Interviewer: How does an antibody grip a site that mixes exposed loop backbone, hydrophobic patches and charged side chains? Our target is a DUF5615 domain-containing protein from Candidatus Levybacteria: MPRKFHKHKLLLDEGLYPKNVLRRTNNRHNVKHIKHDLNKGGIKDEEVYEIARKQKRIIITYNNDDFRKLAKKSEDTGVIGIAQGITPEELDKRLNSLLSKSSGKSFYGKYTPLSHNG

The starting Fv is: VH: QVQLVQSGAEVKKPGSSVKVSCKASGYNFKKYILSWVRQAPGQGLEWIGGIDVKYSVTNYNAKFQGRVTITVDKSTTTAYMELSSLRSEDTAVYFCARIYIGMRRNEKDVWGQGTTVTVSS VL: DIQMTQSPSSLSASVGDRVTITCKASQSIYNFVAWYQQKPGKAPKFLIYAADSRASGVPDRFSGSGSGTDFTLTISSLQPEDFATYFCQQRFQYPFTFGQGTKLEIK

Backbone model:
Amino acid sequence: MPRKFHKHKLLLDEGLYPKNVLRRTNNRHNVKHIKHDLNKGGIKDEEVYEIARKQKRIIITYNNDDFRKLAKKSEDTGVIGIAQGITPEELDKRLNSLLSKSSGKSFYGKYTPLSHNG
Amino acid sequence: QVQLVQSGAEVKKPGSSVKVSCKASGYNFKKYILSWVRQAPGQGLEWIGGIDVKYSVTNYNAKFQGRVTITVDKSTTTAYMELSSLRSEDTAVYFCARIYIGMRRNEKDVWGQGTTVTVSS
Amino acid sequence: DIQMTQSPSSLSASVGDRVTITCKASQSIYNFVAWYQQKPGKAPKFLIYAADSRASGVPDRFSGSGSGTDFTLTISSLQPEDFATYFCQQRFQYPFTFGQGTKLEIK
Repeated sequence: MPRKFHKHKLLLDEGLYPKNVLRRTNNRHNVKHIKHDLNKGGIKDEEVYEIARKQKRIIITYNNDDFRKLAKKSEDTGVIGIAQGITPEELDKRLNSLLSKSSGKSFYGKYTPLSHNG
Repeated sequence: QVQLVQSGAEVKKPGSSVKVSCKASGYNFKKYILSWVRQAPGQGLEWIGGIDVKYSVTNYNAKFQGRVTITVDKSTTTAYMELSSLRSEDTAVYFCARIYIGMRRNEKDVWGQGTTVTVSS
Repeated sequence: DIQMTQSPSSLSASVGDRVTITCKASQSIYNFVAWYQQKPGKAPKFLIYAADSRASGVPDRFSGSGSGTDFTLTISSLQPEDFATYFCQQRFQYPFTFGQGTKLEIK
């Protein structure tokens, strides 16, 4: 029997691809893109973080120093930072794998790297 | 200001090796992929390989697998590409380039000035 | 490996012309395409990312379009400094292959 599935709430930052590229992840989780779904392209990372905090969404970003610095400020959101070496081809599978290994609030209040070994 | 500064031109004999350096400055070295691209005289651009600097994970074009090694020294923010068993067709300008895979507008590519490697007997 | 096929291989045009260069991928790469300008003896200059987004500092006469397999770089009103060779590159999967280049020459 597979483990109980947890449906995460995600916010893709502007640097990430639209959710239709992340088909597995989008089918299994509640995904919004800051630009394509919320119409807030071009805003600062601090503003993205505040939106994620208010909506209790985990921010998905390629490795980003601004979000790394912000990640500990609130327990109402968190950051998953994707290693640059993970190509667009591979990301959906790896992100979905990481999310399936973790329960509800395990990503909140911290920066969680998605590395090559994850 | 973001810069990639490469080592000087090399003249090599067939069968030998060359190691080109690429010194990065003005940005967070670990945030990006550092890649290597070559261009033979009068020809197009050929991707050799790259390294995810933070994790030191490499990916190579299969054409060069077994002959190329890409490394980084994080303490000096310098990348290296070593190509062995040189042939005359390896004569090219070798570029390092910083790339960011994501779609953020302010994460532009930056290229080194190029290093000419000439392989002749 | 994903093959990127550019056309035309070369192109002659006059200042003020609208020019179009195309790039075709051997499989769907969504919009993971970059475009570069290269002048003789120089490193490539980054123009377009994500198929249609101009890099910082690139004049607005340069535009990109396309998704899936077919991509286009357009220069709306050619300037003297635009005579160069142009390359597309895919960044969807390793190796990050380039098109063979399009040489844009003054007529």

Designer: Every structure and outcome here is computed, not measured. H: and L: mark the heavy and light chains, each numbered sequentially; target residues have no prefix.

Interviewer: We begin with leucine in place of H:Ile101, which touches Gln84 and Pro88, and tyrosine in place of L:Phe92, against Pro88 and Glu89. Does binding survive intact?

Designer: Yes, and it is predicted to improve, making this the reference that later swaps build on. H:Leu101 gives up Pro88 but adds a backbone hydrogen bond to Tyr17, while L:Tyr92 keeps the old contacts. That bond may help, though neither swap is isolated.

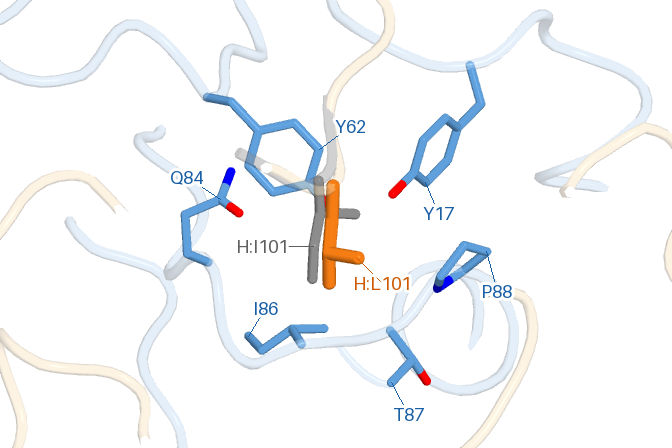
Leucine in place of H:Ile101 near Tyr17, Gln84 and Pro88, with the old side chain gray, the new orange and target residues blue. Throughout, dashed lines are the polar contacts of just the one model drawn; a bond that most other predictions lack is treated as absent in the text.

Interviewer: In what direction, if any, would binding move with histidine in place of H:Gly102, which grazes Gly15, Tyr62 and Gln84?

Designer: Downward, in the prediction. Histidine rests against Tyr62 and Gln84, so added contact doesn't explain the loss. Perhaps the loop accommodates a bulky ring poorly.

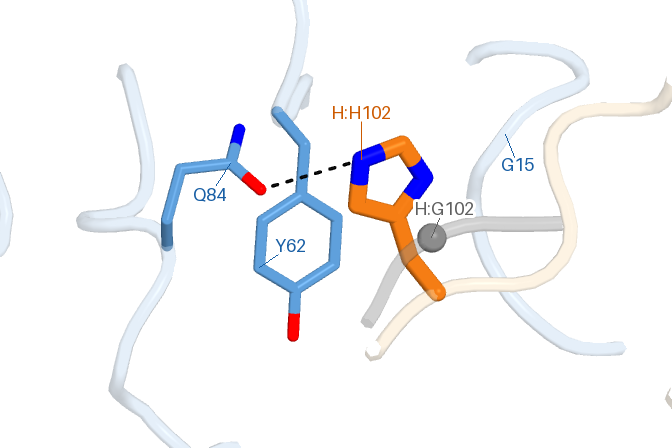
Histidine in place of H:Gly102, beside Gly15, Tyr62 and Gln84.

Interviewer: Next come arginine in place of H:Asp52, leucine in place of L:Phe32 and alanine in place of L:Tyr94. The aspartate and tyrosine hydrogen-bond to Gly85's backbone, the aspartate also to His116, and the phenylalanine covers Tyr17, Val21 and Pro88. Is this variant expected to bind less well than the reference?

Designer: Yes, far weaker binding is predicted. Leucine keeps its partners, but those hydrogen bonds vanish and the arginine approaches the target's Arg94. Lost bonds and charge repulsion are plausible causes.

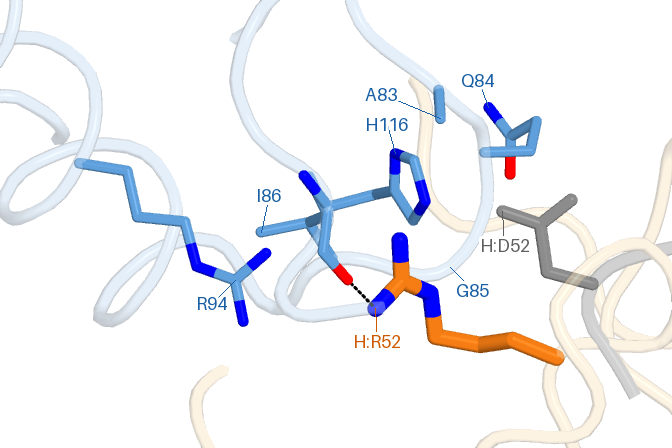
Arginine in place of H:Asp52, with the target's Gly85, Arg94 and His116.

Interviewer: Take isoleucine in place of H:Asp52, tyrosine in place of L:Phe32, and arginine in place of H:Lys54, which lies near Arg68. Does binding survive?

Designer: No, predicted binding weakens sharply. Isoleucine touches Gly85 and His116 without hydrogen bonding, tyrosine retains only Tyr17, and arginine finds no lasting partner. Losing aspartate is again a suspect, though not the only one.

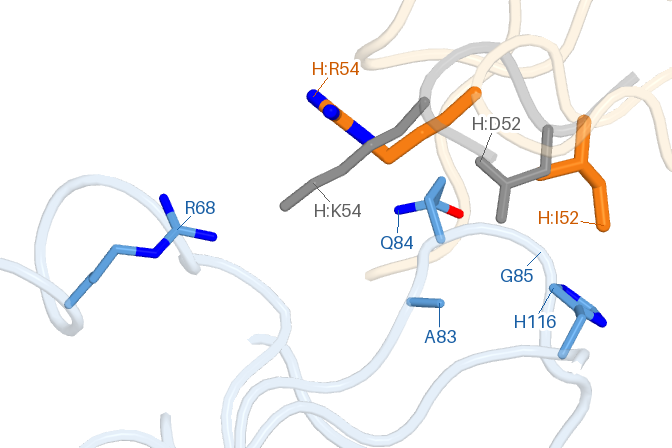
Isoleucine in place of H:Asp52 and arginine in place of H:Lys54, with Arg68, Gly85 and His116.

Interviewer: Which way would binding move with isoleucine in place of H:Lys30, which lacks a stable contact, and serines in place of H:Tyr100 and L:Gln93, which touch Gln84 and Glu89 respectively?

Designer: Neither way; modelled binding stays about level, and the reference stands. H:Ser100 hydrogen-bonds to Gln84, L:Ser93 still meets Glu89, and H:Ile30 stays free. The larger side chains seem dispensable.

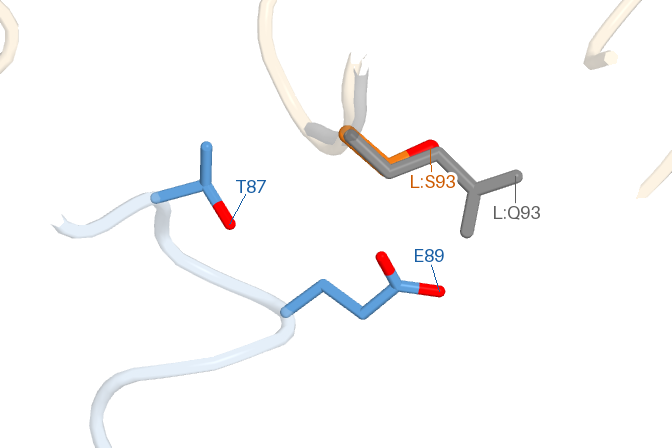
Serine in place of L:Gln93, near Thr87 and Glu89.

Interviewer: Would one anticipate a loss from phenylalanine in place of H:Tyr55, against Ala83, Ser115 and His116, plus alanine in place of L:Tyr94, on Gly85 and Thr87?

Designer: Yes, weaker binding is expected. Phenylalanine preserves its contacts, whereas alanine loses the Gly85 bond and scarcely reaches Thr87, making it the likelier cause.

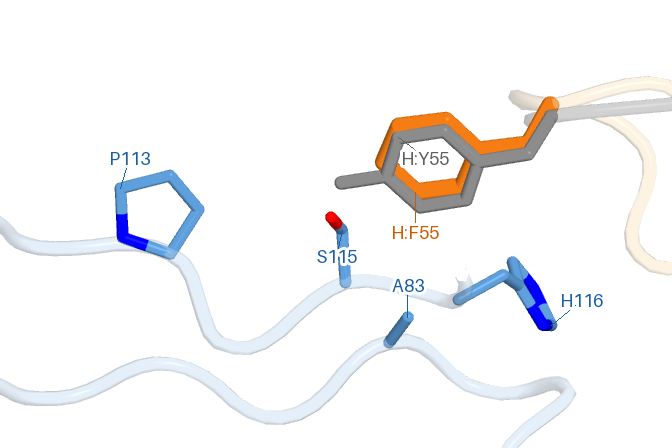
Phenylalanine in place of H:Tyr55, beside Ala83, Ser115 and His116.

Interviewer: Does binding survive alanine in place of L:Phe32, over Tyr17, Val21 and Pro88, with phenylalanine back in place of L:Tyr92, on Pro88 and Glu89?

Designer: Yes, essentially intact by prediction, though neither swap is kept. Alanine loses touch with the target, while L:Phe92 holds its contacts and adds a backbone bond to Thr87. The ring of L:Phe32 appears unnecessary, unless the other swap compensates.

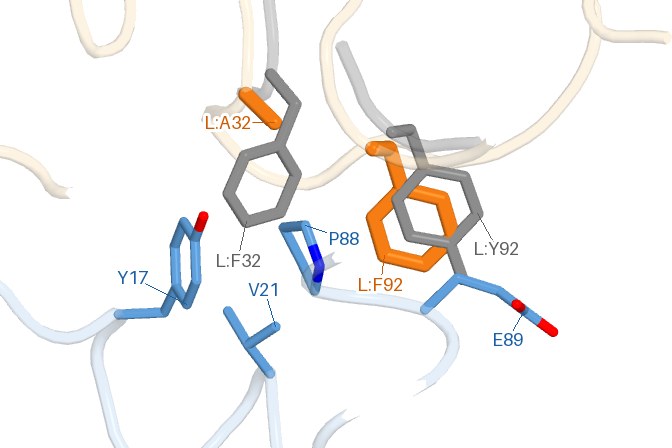
Phenylalanine in place of L:Tyr92 and alanine in place of L:Phe32, with Tyr17, Val21, Pro88 and Glu89.

Interviewer: Now consider arginine in place of H:Gly102, near Tyr62; serine in place of L:Tyr30, on Val21; and asparagine in place of L:Tyr92, on Pro88 and Glu89. Where would binding go?

Designer: Steeply downward, by computation. The complex has no reliable arrangement, so contacts cannot tell us why.

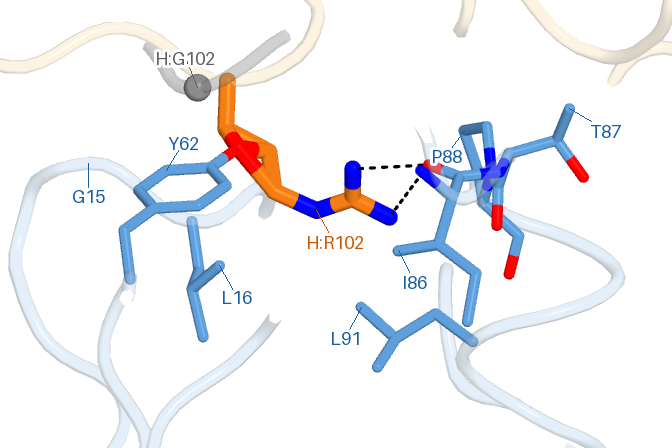
Arginine in place of H:Gly102, with Gly15, Tyr62 and Ile86.

Interviewer: Is weaker binding expected with just valine in place of L:Phe32, on that Tyr17, Val21 and Pro88 patch?

Designer: No, better binding is predicted, and this becomes the reference. Valine keeps Tyr17 and Pro88, while H:Leu101 gains Thr87 and H:Met103 gains Leu16 and Pro18. A compact hydrophobic group may hold the patch while letting the heavy-chain loop settle closer.

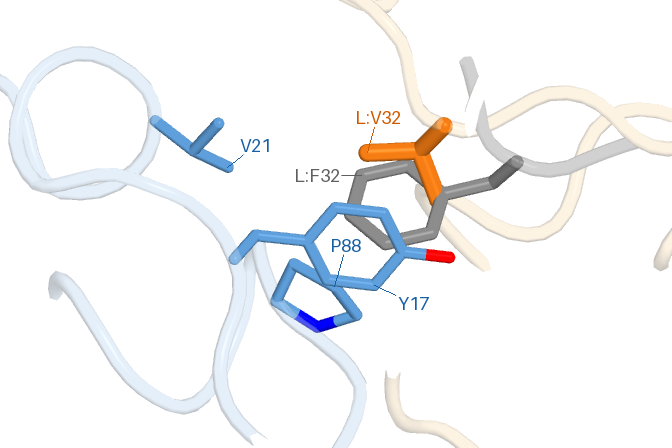
Valine in place of L:Phe32, near Tyr17, Val21 and Pro88.

Interviewer: The next step puts serine in place of H:Tyr100, on Gln84; asparagine in place of H:Gly102, skimming Gly15, Tyr17 and Tyr62; and isoleucine in place of H:Met103, along Gly15 to Pro18. Does binding survive?

Designer: Yes, and predicted binding improves, so all three enter the reference. Serine makes no lasting contact, asparagine lies against Gly15 and Tyr62, and isoleucine covers Gly15 to Tyr17, retaining the backbone bond to Gly15. Gln84 trades H:Leu101 for hydrogen bonds with H:Asp52 and the backbones of H:Lys30 and H:Tyr32. This joint refitting may explain the gain.

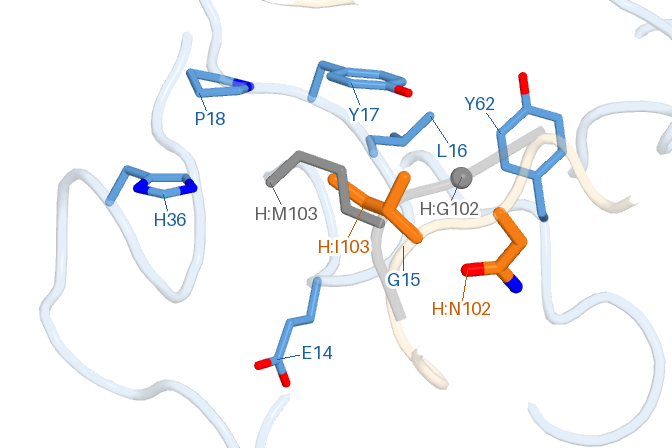
Isoleucine in place of H:Met103 and asparagine in place of H:Gly102, with Gly15, Leu16, Tyr17 and Tyr62.

Interviewer: In what direction would binding move with arginine in place of H:Lys54, now brushing Gln84, and lysine in place of H:Leu101, now against Gly85 and Thr87?

Designer: Far downward, in the model. The binder shifts. Arginine pairs with Asp65 but approaches the positive Arg68, and lysine exchanges leucine's packing for a backbone bond to Gln84. Either swap could be disturbing the fit.

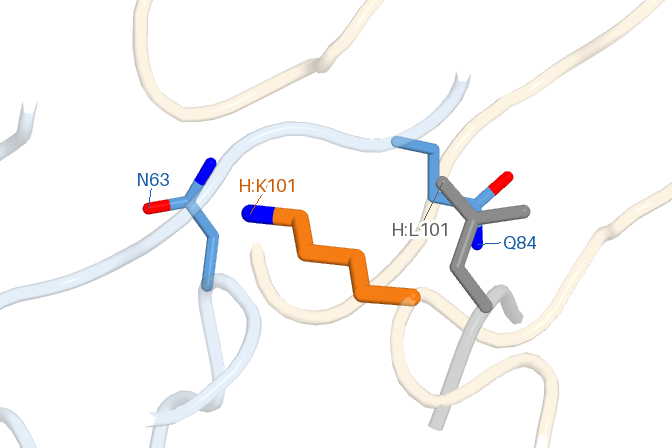
Lysine in place of H:Leu101 near Asn63 and Gln84, with the old binder laid onto the new pose.

Interviewer: Would one anticipate a loss from glutamine alone in place of L:Tyr94, which bonds to Gly85 and leans on Thr87?

Designer: Yes, much weaker binding is predicted. Glutamine still touches Thr87, but the Gly85 bond disappears, along with the heavy chain's new bonds to Gln84. The rigid ring probably positions its hydroxyl to steady the wider interface.

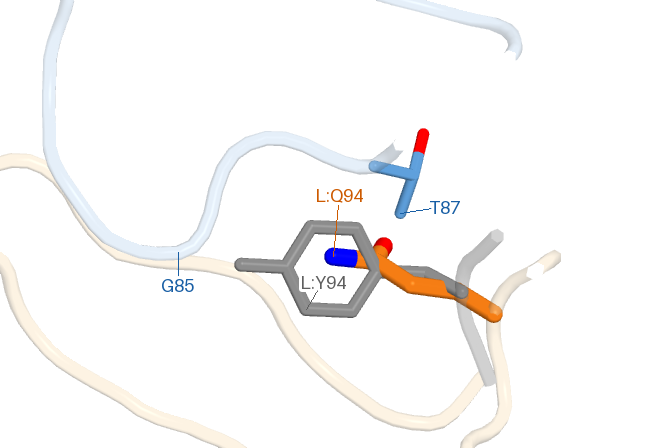
Glutamine in place of L:Tyr94, beside Gly85 and Thr87.

Interviewer: Does binding survive leucine in place of L:Arg91, which just reaches Thr87 and Pro88?

Designer: Yes, it is predicted to hold about steady, and the reference stays. Leucine only grazes Pro88, suggesting this position contributes little.

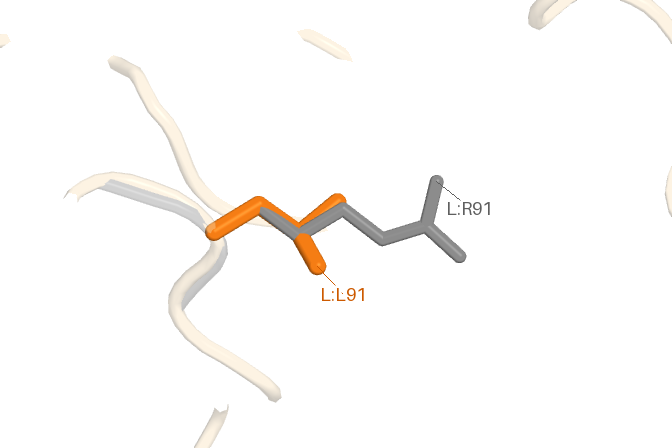
Leucine in place of L:Arg91, with no target residue close enough to draw.

Interviewer: Consider proline in place of H:Lys54, brushing Gln84; tyrosine in place of H:Arg104, which touches Glu14 and salt-bridges Asp45; and aspartate in place of L:Asn31, on Tyr17. Which way would binding move?

Designer: Sharply downward, the prediction says. Tyrosine moves to Tyr17 and Pro18, aspartate hardly meets the target, proline has no steady partner, and the Gln84 bonds go. Losing the salt bridge may matter, as may proline's backbone constraint.

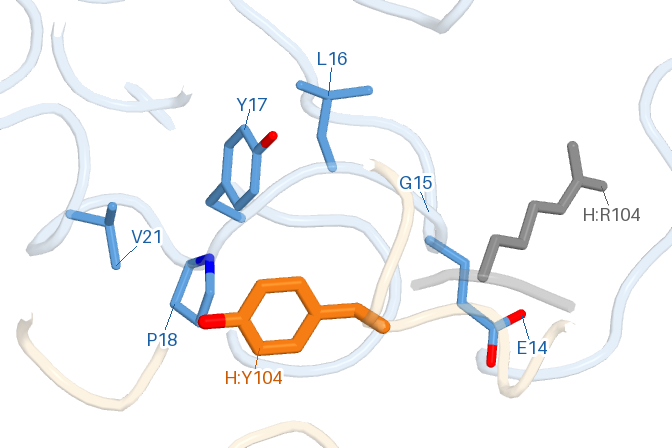
Tyrosine in place of H:Arg104 near Glu14, Tyr17 and Pro18, with the old binder laid onto the new pose.

Interviewer: Would weaker binding be expected with alanine in place of H:Tyr32, backbone-bonded to Gln84; phenylalanine in place of H:Ile33, on Gly85; and glycine in place of H:Val57, on His116?

Designer: No, comparable binding is predicted, and the reference stands. Alanine and glycine nearly lose contact, but phenylalanine spans Gln84 and Gly85, and new salt bridges reach Asp13 and Asp65. Gains may offset losses.

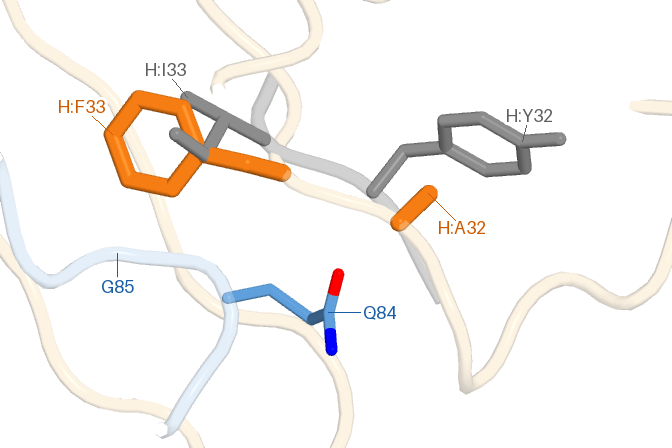
Phenylalanine in place of H:Ile33 and alanine in place of H:Tyr32, beside Gln84 and Gly85.

Interviewer: Which design comes out best?

Designer: The one carrying H:Ser100, H:Leu101, H:Asn102, H:Ile103, L:Val32 and L:Tyr92. Its interface is confidently modelled, and its predicted binding is far better than at the start: VH: QVQLVQSGAEVKKPGSSVKVSCKASGYNFKKYILSWVRQAPGQGLEWIGGIDVKYSVTNYNAKFQGRVTITVDKSTTTAYMELSSLRSEDTAVYFCARISLNIRRNEKDVWGQGTTVTVSS VL: DIQMTQSPSSLSASVGDRVTITCKASQSIYNVVAWYQQKPGKAPKFLIYAADSRASGVPDRFSGSGSGTDFTLTISSLQPEDFATYFCQQRYQYPFTFGQGTKLEIK

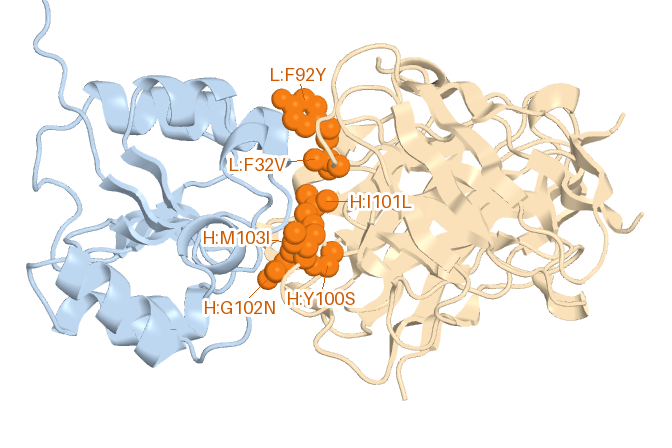
The final complex, target pale blue and binder pale orange, with changed side chains as orange spheres.

Interviewer: So what does this target want?

Designer: The predictions favor hydrogen bonds to Gly85's backbone from L:Tyr94 and H:Asp52, with the cleaner evidence for tyrosine. They favor compact, hydrophobic L:Val32 against Tyr17 and Pro88, and an aromatic ring like L:Tyr92 over Pro88 and Glu89. In the heavy-chain loop, they favor uncharged H:Leu101, H:Asn102 and H:Ile103 for packing, with positive H:Arg104 facing Asp45, though these are judged only in combinations. They argue against replacing the Gly85 partners, putting bulky residues where H:Asn102 sits and, less certainly, putting a charge in place of H:Leu101.